# Side-chain replacements in a minibinder against a DUF6894 protein

An aspartate sits amid a run of acidic helical residues, beside a nonpolar patch, on the DUF6894 domain-containing protein of the Rhizobium/Agrobacterium group. Variants of a 75-residue minibinder were compared against this site. All structures and binding effects described here were predicted by computation, and none was measured.

Target sequence: MPRYYFNIIAGDGFRQDLEGTELPSLEDAKAEAIEDARALMSDAILLGQDISSRRLEICNEAGDVLLTVLFKDAIKPVA

Starting binder sequence: MSPEARARRRALLAVKKSAAAHGDLSPDQERQLDEALRRPDASVEEVKDVLRRVFPDSDHPTAFFVRHFRRFLRQ

Structure prediction before any mutation:
């Protein structure tokens, strides 16, 4: 199975995922990143913080950025 | 040790290793993390509180912990 790396990009810096996660496909990696973004935003809201300007970069082992997931795109606006 | 406690411990160790590798871990911070690692029955919320106290100027360590905890628990 391919290994995907989930790096978080924020205004206060970059945190590289050194361990990675074996997942069957990039589609599965995208779903994982969306869940991560939602969980992190939920915790931040409880602390009175809006971190929706952050993004995740999904990388392969060579360091190529395969996909970018904006935190704000992990949630849907509701009327 | 419960699956939750095992996942929590692994995630906290991952935070410590990552912070050390990036040069973000002072001896005092390391001592506080090691103290938390010796408490196998601490809750997820207690660990998050420790991380916010040890790293007050960044939420990256807490975010890193949450991500790895959820991954390890799922396994």
């Amino acid at each position: 199975m391919p290994r995907y790396y989930f790096n978080i990009i924020a205004g206060d810096g970059f945190r590289q995922d050194l361990e990675g996660t074996e997942l069957p496909s990039l589609e599965d990696a995208k779903a994982e990143a969306i869940e991560d973004a939602r969980a992190l935003m939920s915790d931040a809201i409880l602390l009175g913080q809006d971190i929706s300007s952050r993004r995740l970069e999904i990388c392969n082992e060579a360091g190529d950025v395969l996909l970018t997931v904006l935190f704000k795109d992990a949630i849907k606006p509701v009327a | 040790m419960s699956p939750e406690a095992r996942a929590r411990r692994r995630a906290l160790l991952a935070v410590k290793k990552s912070a050390a590798a990036h040069g973000d871990l002072s001896p005092d911070q390391e001592r506080q993390l090691d103290e938390a690692l010796r408490r196998p029955d601490a809750s997820v919320e207690e660990v998050k509180d420790v991380l916010r106290r040890v790293f007050p100027d960044s939420d990256h360590p807490t975010a890193f912990f949450v991500r790895h905890f959820r991954r390890f628990l799922r396994q």

The aspartate, target D36, faced binder helix 4, which supplied most of the starting interface. Binder helix 1 reached target R15, and helix 3 reached target D43 and L47. Each candidate was built from the current lead, initially the starting design, and compared with it.

## S18Y/H60F

Binder S18, in helix 1, hydrogen-bonded to target R15, while H60, in helix 4, lay against R15 and hydrogen-bonded to target D12. The predicted affinity of S18Y/H60F sank below that of the current lead, which was retained. The candidate could not be placed reliably on the target. One or both larger rings may have crowded the region around R15.

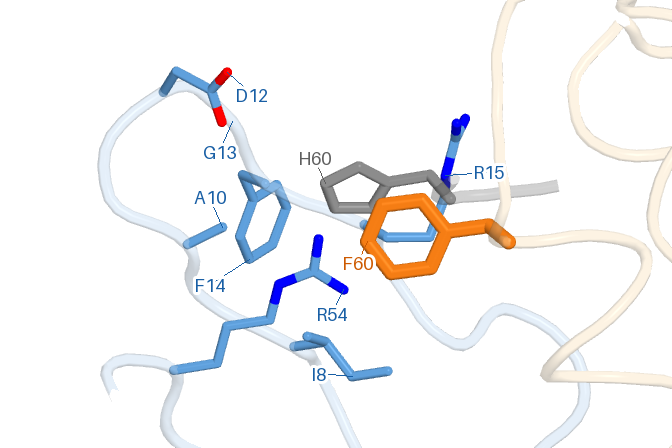
H60F near target D12, F14 and R15, with the old side chain gray, the new one orange and target residues blue. Throughout, dashed lines are the polar contacts of just the one model drawn; the text follows the consensus of the predictions, so the two can differ.

## R52L/D57M

Binder R52, in helix 3, rested on target L47, and the binder loop residue D57 had no persistent partner. The computed call for R52L/D57M was that binding went down, and the pair was dropped. No dependable binding geometry emerged, and the earlier contacts offered little explanation.

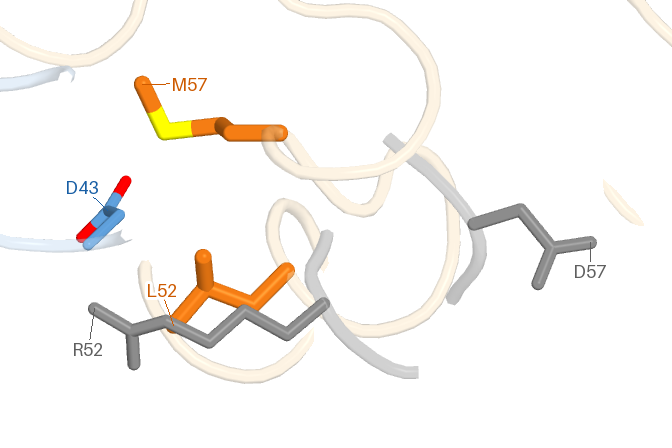
R52L and D57M with target D43, the old binder overlaid on the new pose.

## H22Q/R67L

Binder H22, in helix 1, grazed target R15, Q16 and L18. Binder R67, in helix 4, lay against target F6 and D36 and formed salt bridges with D17 and D36. H22Q/R67L was predicted to strengthen binding greatly and became the current lead.

Binder Q22 remained peripheral, whereas L67 contacted target I8, D36 and L40, and binder F64 gained contact with I8. Leucine probably suited this largely nonpolar patch better than a charge that is costly to bury, although the two replacements were not separated here.

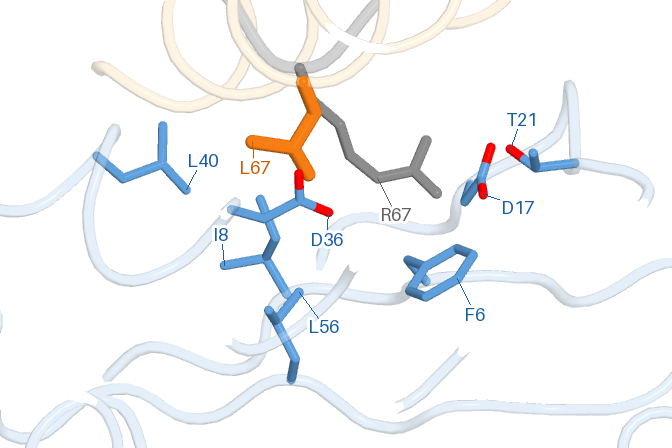
R67L among target F6, I8, D17, D36 and L40.

## H68Q/R71H

In binder helix 4, H68 touched target E19, while R71 contacted target F6 and T21 and paired with E32 and D36. For H68Q/R71H, modelled affinity rose sharply, and both replacements were carried forward.

Binder Q68 kept the E19 contact and hydrogen-bonded to target D17. H71 settled against F6, E32 and D36, with hydrogen bonds to T21 and D36. In helix 1, binder A14 reached E19, and Q22 engaged target F14, including its backbone. Compact hydrogen-bonding groups may have seated the whole binder better, but neither replacement could be credited alone.

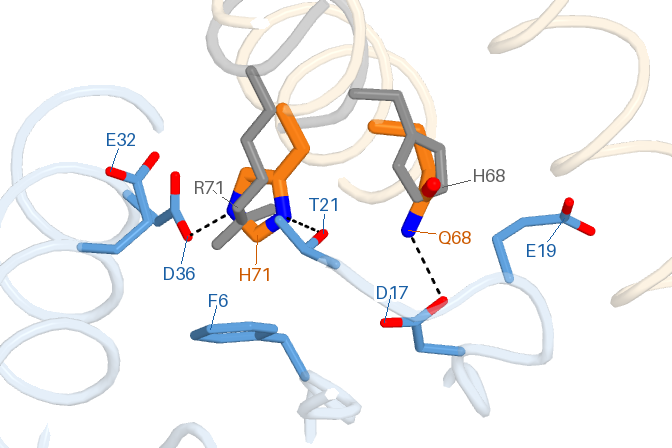
H68Q and R71H with target F6, D17, E19, T21, E32 and D36.

## F64W/Q68K

Binder F64, in helix 4, lay across target I8, R15, Q16 and D17, and Q68 bonded to D17 and touched E19. Predicted affinity for F64W/Q68K stayed about level, so the current lead was kept.

W64 had the same neighbours as phenylalanine, and K68 formed salt bridges with D17 and E19. However, helix 1 lost contacts with target R15, Q16 and E19, and binder D59 came close to the like-charged target D12. These gains and losses may have cancelled.

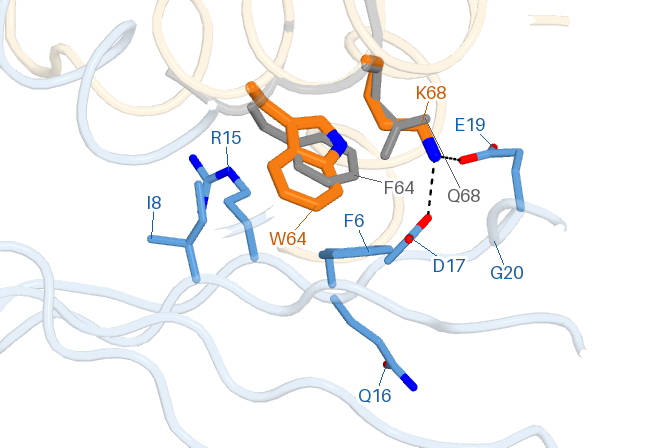
F64W and Q68K with target I8, R15, Q16, D17 and E19.

## R70V

Binder R70, in helix 4, formed salt bridges with target E32, E35 and D36 and leaned on E35 and A39. For R70V, the prediction was that binding went far down, and arginine was retained. The complex had no trustworthy arrangement. A short, neutral valine presumably could neither reach the acidic cluster nor complement its charge.

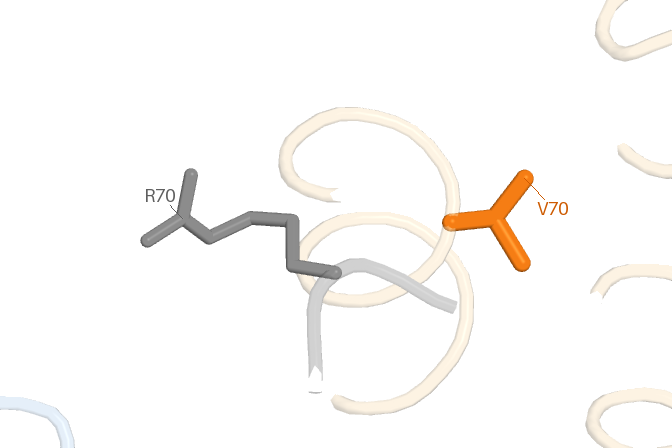
R70V, with the old binder overlaid on the new pose and no target residue near enough to draw.

## R74N

One helical turn further along, binder R74 lay against target E32 and formed a salt bridge with it. R74N was predicted to weaken binding severely and was set aside. Its position on the target was uncertain. Asparagine probably lacked the length and charge needed to engage E32.

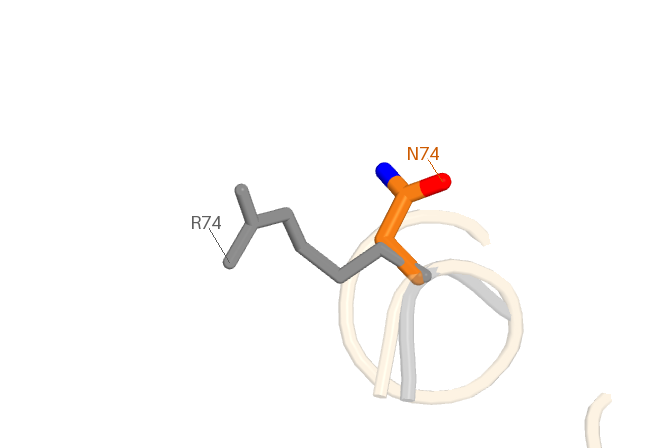
R74N, with the old binder superposed on the new pose and no target residue within drawing range.

## L67Y

Binder L67 nestled against target F6, I8 and D36. With L67Y, computed affinity fell far below that of the current lead, and leucine stayed. No reliable complex was obtained. Tyrosine may have been too bulky for the space, or its hydroxyl too polar for the surroundings.

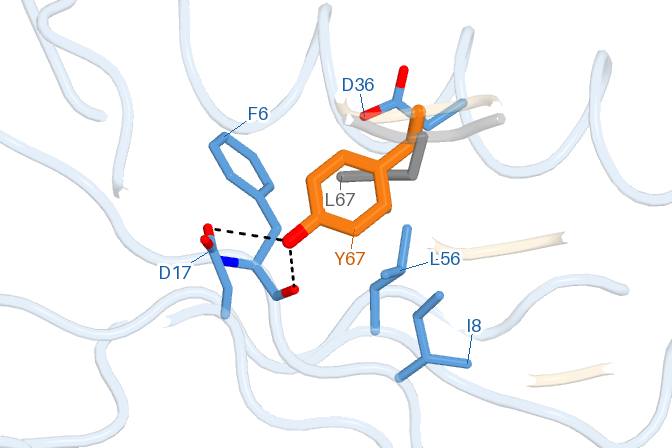
L67Y among target F6, I8, D17, D36 and L56.

## L67R

L67R returned the starting arginine to the binder position facing target F6, I8 and D36. Its predicted affinity sank far beneath the current lead's, and it was discarded. Although its contacts could not be assigned with confidence, this single reversion supported a contribution from leucine in H22Q/R67L. Together with L67Y, it suggested a preference for a moderately sized nonpolar side chain, despite the acids nearby.

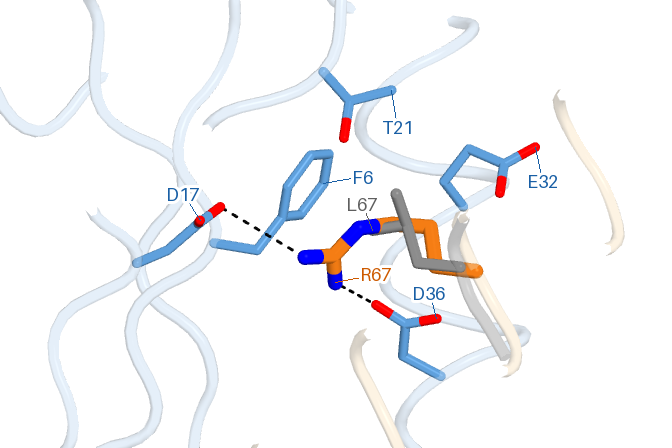
L67R with target F6, D17, T21, E32 and D36, the old binder overlaid on the new pose.

## A63M/H71D

Binder A63, in helix 4, touched target L40, and H71 hydrogen-bonded to target T21 and D36 beside F6 and E32. The computed call for A63M/H71D was a steep drop in binding, leaving the current lead in place. The binding mode was unresolved. Aspartate may have been repelled by E32 and D36, and methionine may have crowded L40.

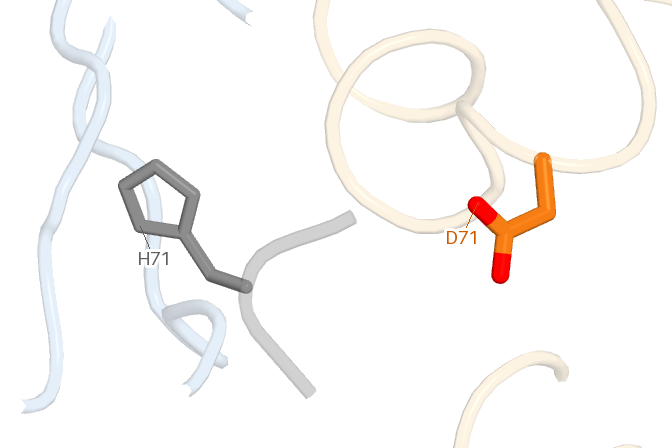
H71D, with the old binder overlaid on the new pose and no target residue close enough to show.

## H71F/R74Y

Binder H71 bonded to target T21 and D36, and R74 paired with target E32. H71F/R74Y was predicted to weaken binding greatly and was not kept. No convincing placement emerged. Phenylalanine preserved a ring without histidine's hydrogen-bonding nitrogens, and tyrosine removed a positive charge, so either could have been responsible.

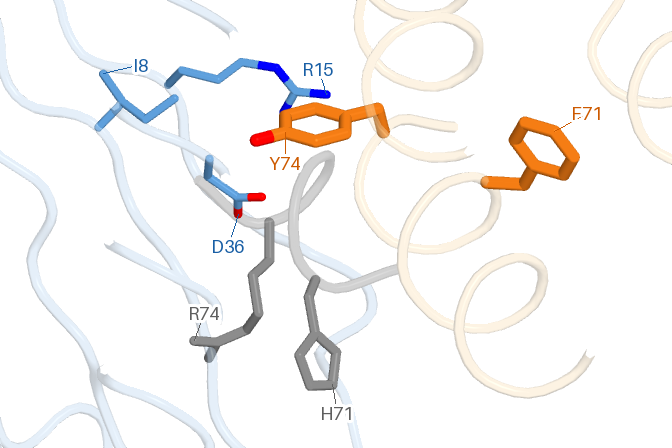
H71F and R74Y with target I8, R15 and D36, the old binder superposed on the new pose.

## Q22V/R74K

Binder Q22 hydrogen-bonded to the backbone of target F14 and Q16 and rested on F14 and R15, while R74 engaged target E32. For Q22V/R74K, modelled affinity fell sharply, and the current lead stood.

V22 only brushed R15, whereas K74 formed salt bridges with target E32 and E35. Loss of the backbone hydrogen bonds was a plausible cause, although lysine may also have been an imperfect substitute for arginine.

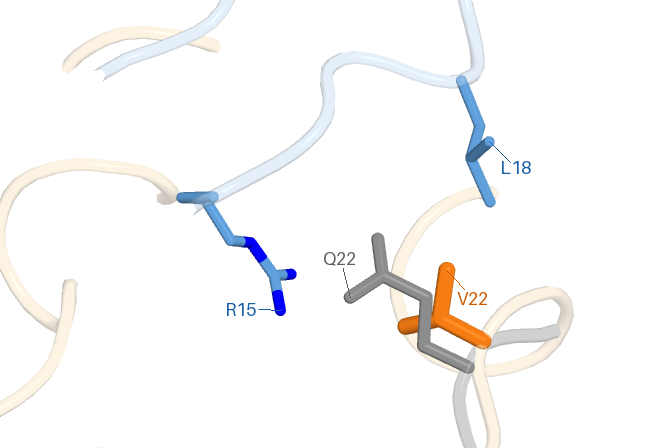
Q22V with target R15 and L18, the old binder overlaid on the new pose.

## K17R/Q68H

Binder K17, in helix 1, lay on target L18 and paired with E19, while Q68 bonded to target D17 and touched E19. The expected affinity of K17R/Q68H sank far below that of the current lead, and neither replacement was adopted.

Binder R17 kept the salt bridge but lost the L18 contact, and H68 still hydrogen-bonded to target D17 while lying against D17 and E19. These modest differences did not explain so large a decline.

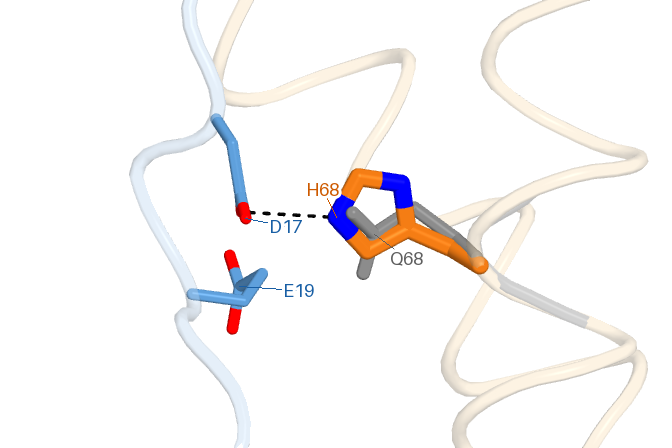
Q68H beside target D17 and E19.

## H71V/Q75L

Binder H71 sat against target F6, E32 and D36 and bonded to T21 and D36, while the terminal Q75 only skimmed T21. For H71V/Q75L, predicted binding was far down, and the pair was dropped. The interface could not be modelled reliably. Because Q75 had made so little contact, loss of histidine's ring and hydrogen bonds seemed the likelier cause.

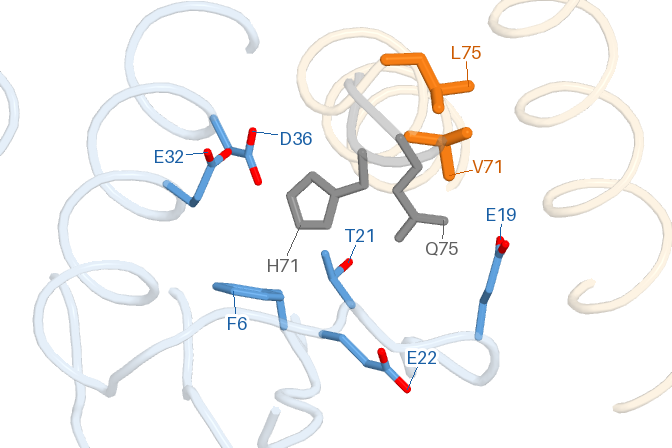
H71V and Q75L with target F6, T21, E22, E32 and D36.

## K17L/H71Y

Binder K17 contacted target L18 and E19, and H71 linked target T21 and D36. K17L/H71Y was predicted to weaken binding drastically, so the current lead remained. No well-defined complex resulted. Leucine could not preserve the salt bridge to E19, and tyrosine may have been too long to reproduce histidine's bonding geometry.

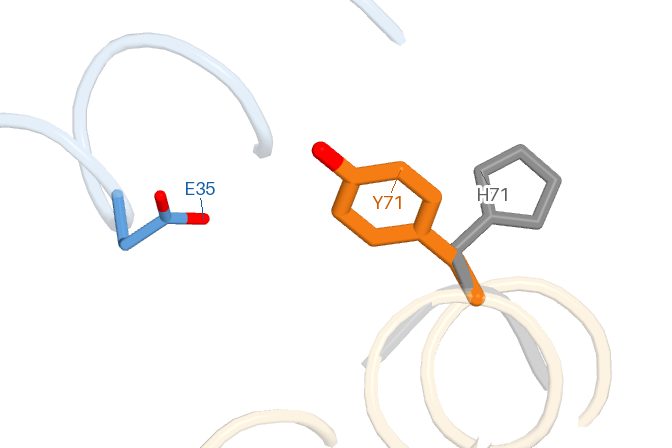
H71Y with target E35, the old binder superposed on the new pose.

## H60L

Binder H60 hydrogen-bonded to target D12 and lay against G13 and R15. With H60L, computed affinity rose, and this candidate became the current lead.

L60 gave up the hydrogen bond and contacted the target strand residues I8, A10, G13 and F14. Covering this nonpolar surface probably outweighed the polar interaction. The earlier phenylalanine was also nonpolar, but it was bulkier and had accompanied S18Y in a different background.

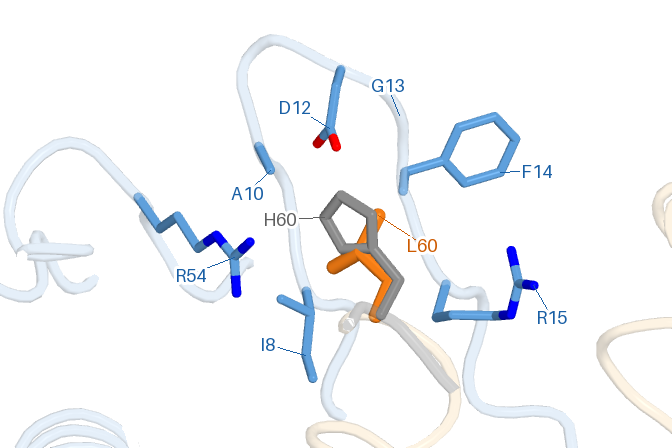
H60L among target I8, A10, D12, G13, F14 and R15.

## R70N/R74L

Binder R70 now paired with target E32 and D36 and rested on E35 and A39, while R74 paired with E32. The predicted affinity of R70N/R74L sank far below the current lead's, and both arginines were kept. The candidate had no credible docking position. As with R70V and R74N, removing long, positive side chains probably left the acidic helix without suitable partners.

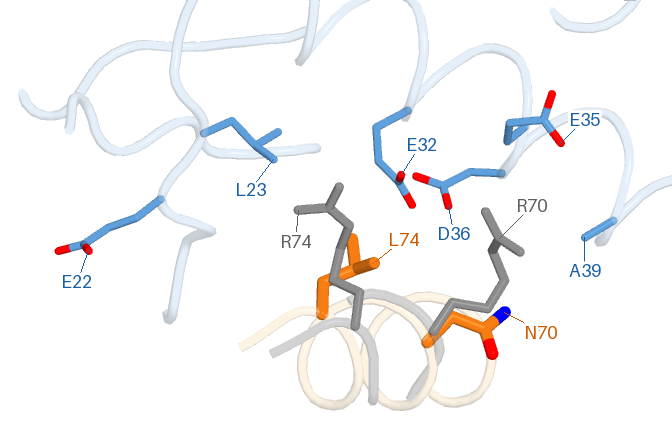
R70N and R74L with target E32, E35, D36 and A39.

## A63W/V66K

Binder A63 and V66, both in helix 4, rested on target L40. The computed call for A63W/V66K was a large loss of binding, and the pair was rejected. Its bound arrangement remained uncertain. Tryptophan may have wedged the helices apart, and lysine may have placed a charge against L40.

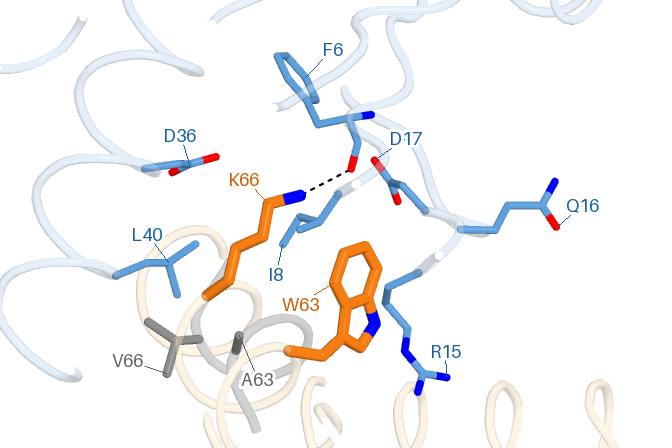
A63W and V66K with target F6, I8, R15, D36 and L40.

## The final design

The best design overall was H22Q/H60L/R67L/H68Q/R71H, which had a confidently modelled interface and was predicted to bind far better than the start.

Final binder sequence: MSPEARARRRALLAVKKSAAAQGDLSPDQERQLDEALRRPDASVEEVKDVLRRVFPDSDLPTAFFVLQFRHFLRQ

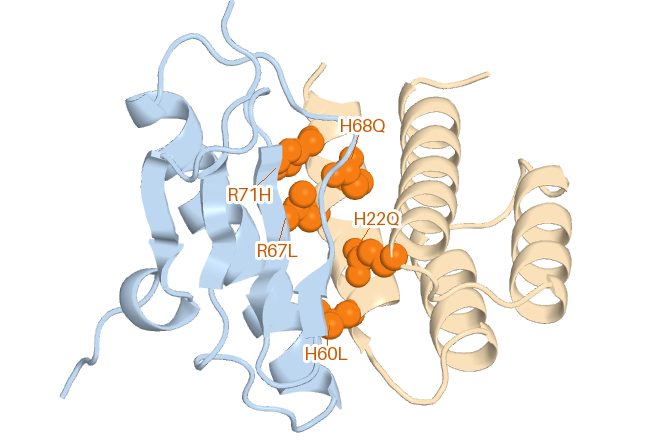
The final complex, with the target pale blue, the binder pale orange and side chains that differ from the start as orange spheres.

## What this target wants from a binder

The predictions favored a helix that matched both the nonpolar and the acidic parts of the site. Leucines at binder positions 60 and 67, with an aromatic residue at 64, covered the strand surface around target I8, while the small A63 and V66 met target L40. Arginines at binder positions 70 and 74 served the acidic helix around target E32 and D36. Between these regions, binder H71 combined a compact ring with hydrogen bonds to target T21 and D36.

Along the edge, the favored design used glutamines at binder positions 22 and 68 to bond to the target's F14 and Q16 backbone and to D17, respectively, and binder K17 to pair with target E19. Salt bridges from binder D24, K48 and D59 to target R15, D43 and R54 were present but never varied.

The predictions argued most directly against arginine or tyrosine at binder position 67 and short, neutral residues at 70 or 74. Paired replacements also cautioned, less conclusively, against bulk at 63, charge at 66, and giving up Q22 or H71. Overall, they favored positive charge facing the acidic helix and moderately sized nonpolar side chains over the strands, even at the cost of a salt bridge or hydrogen bond.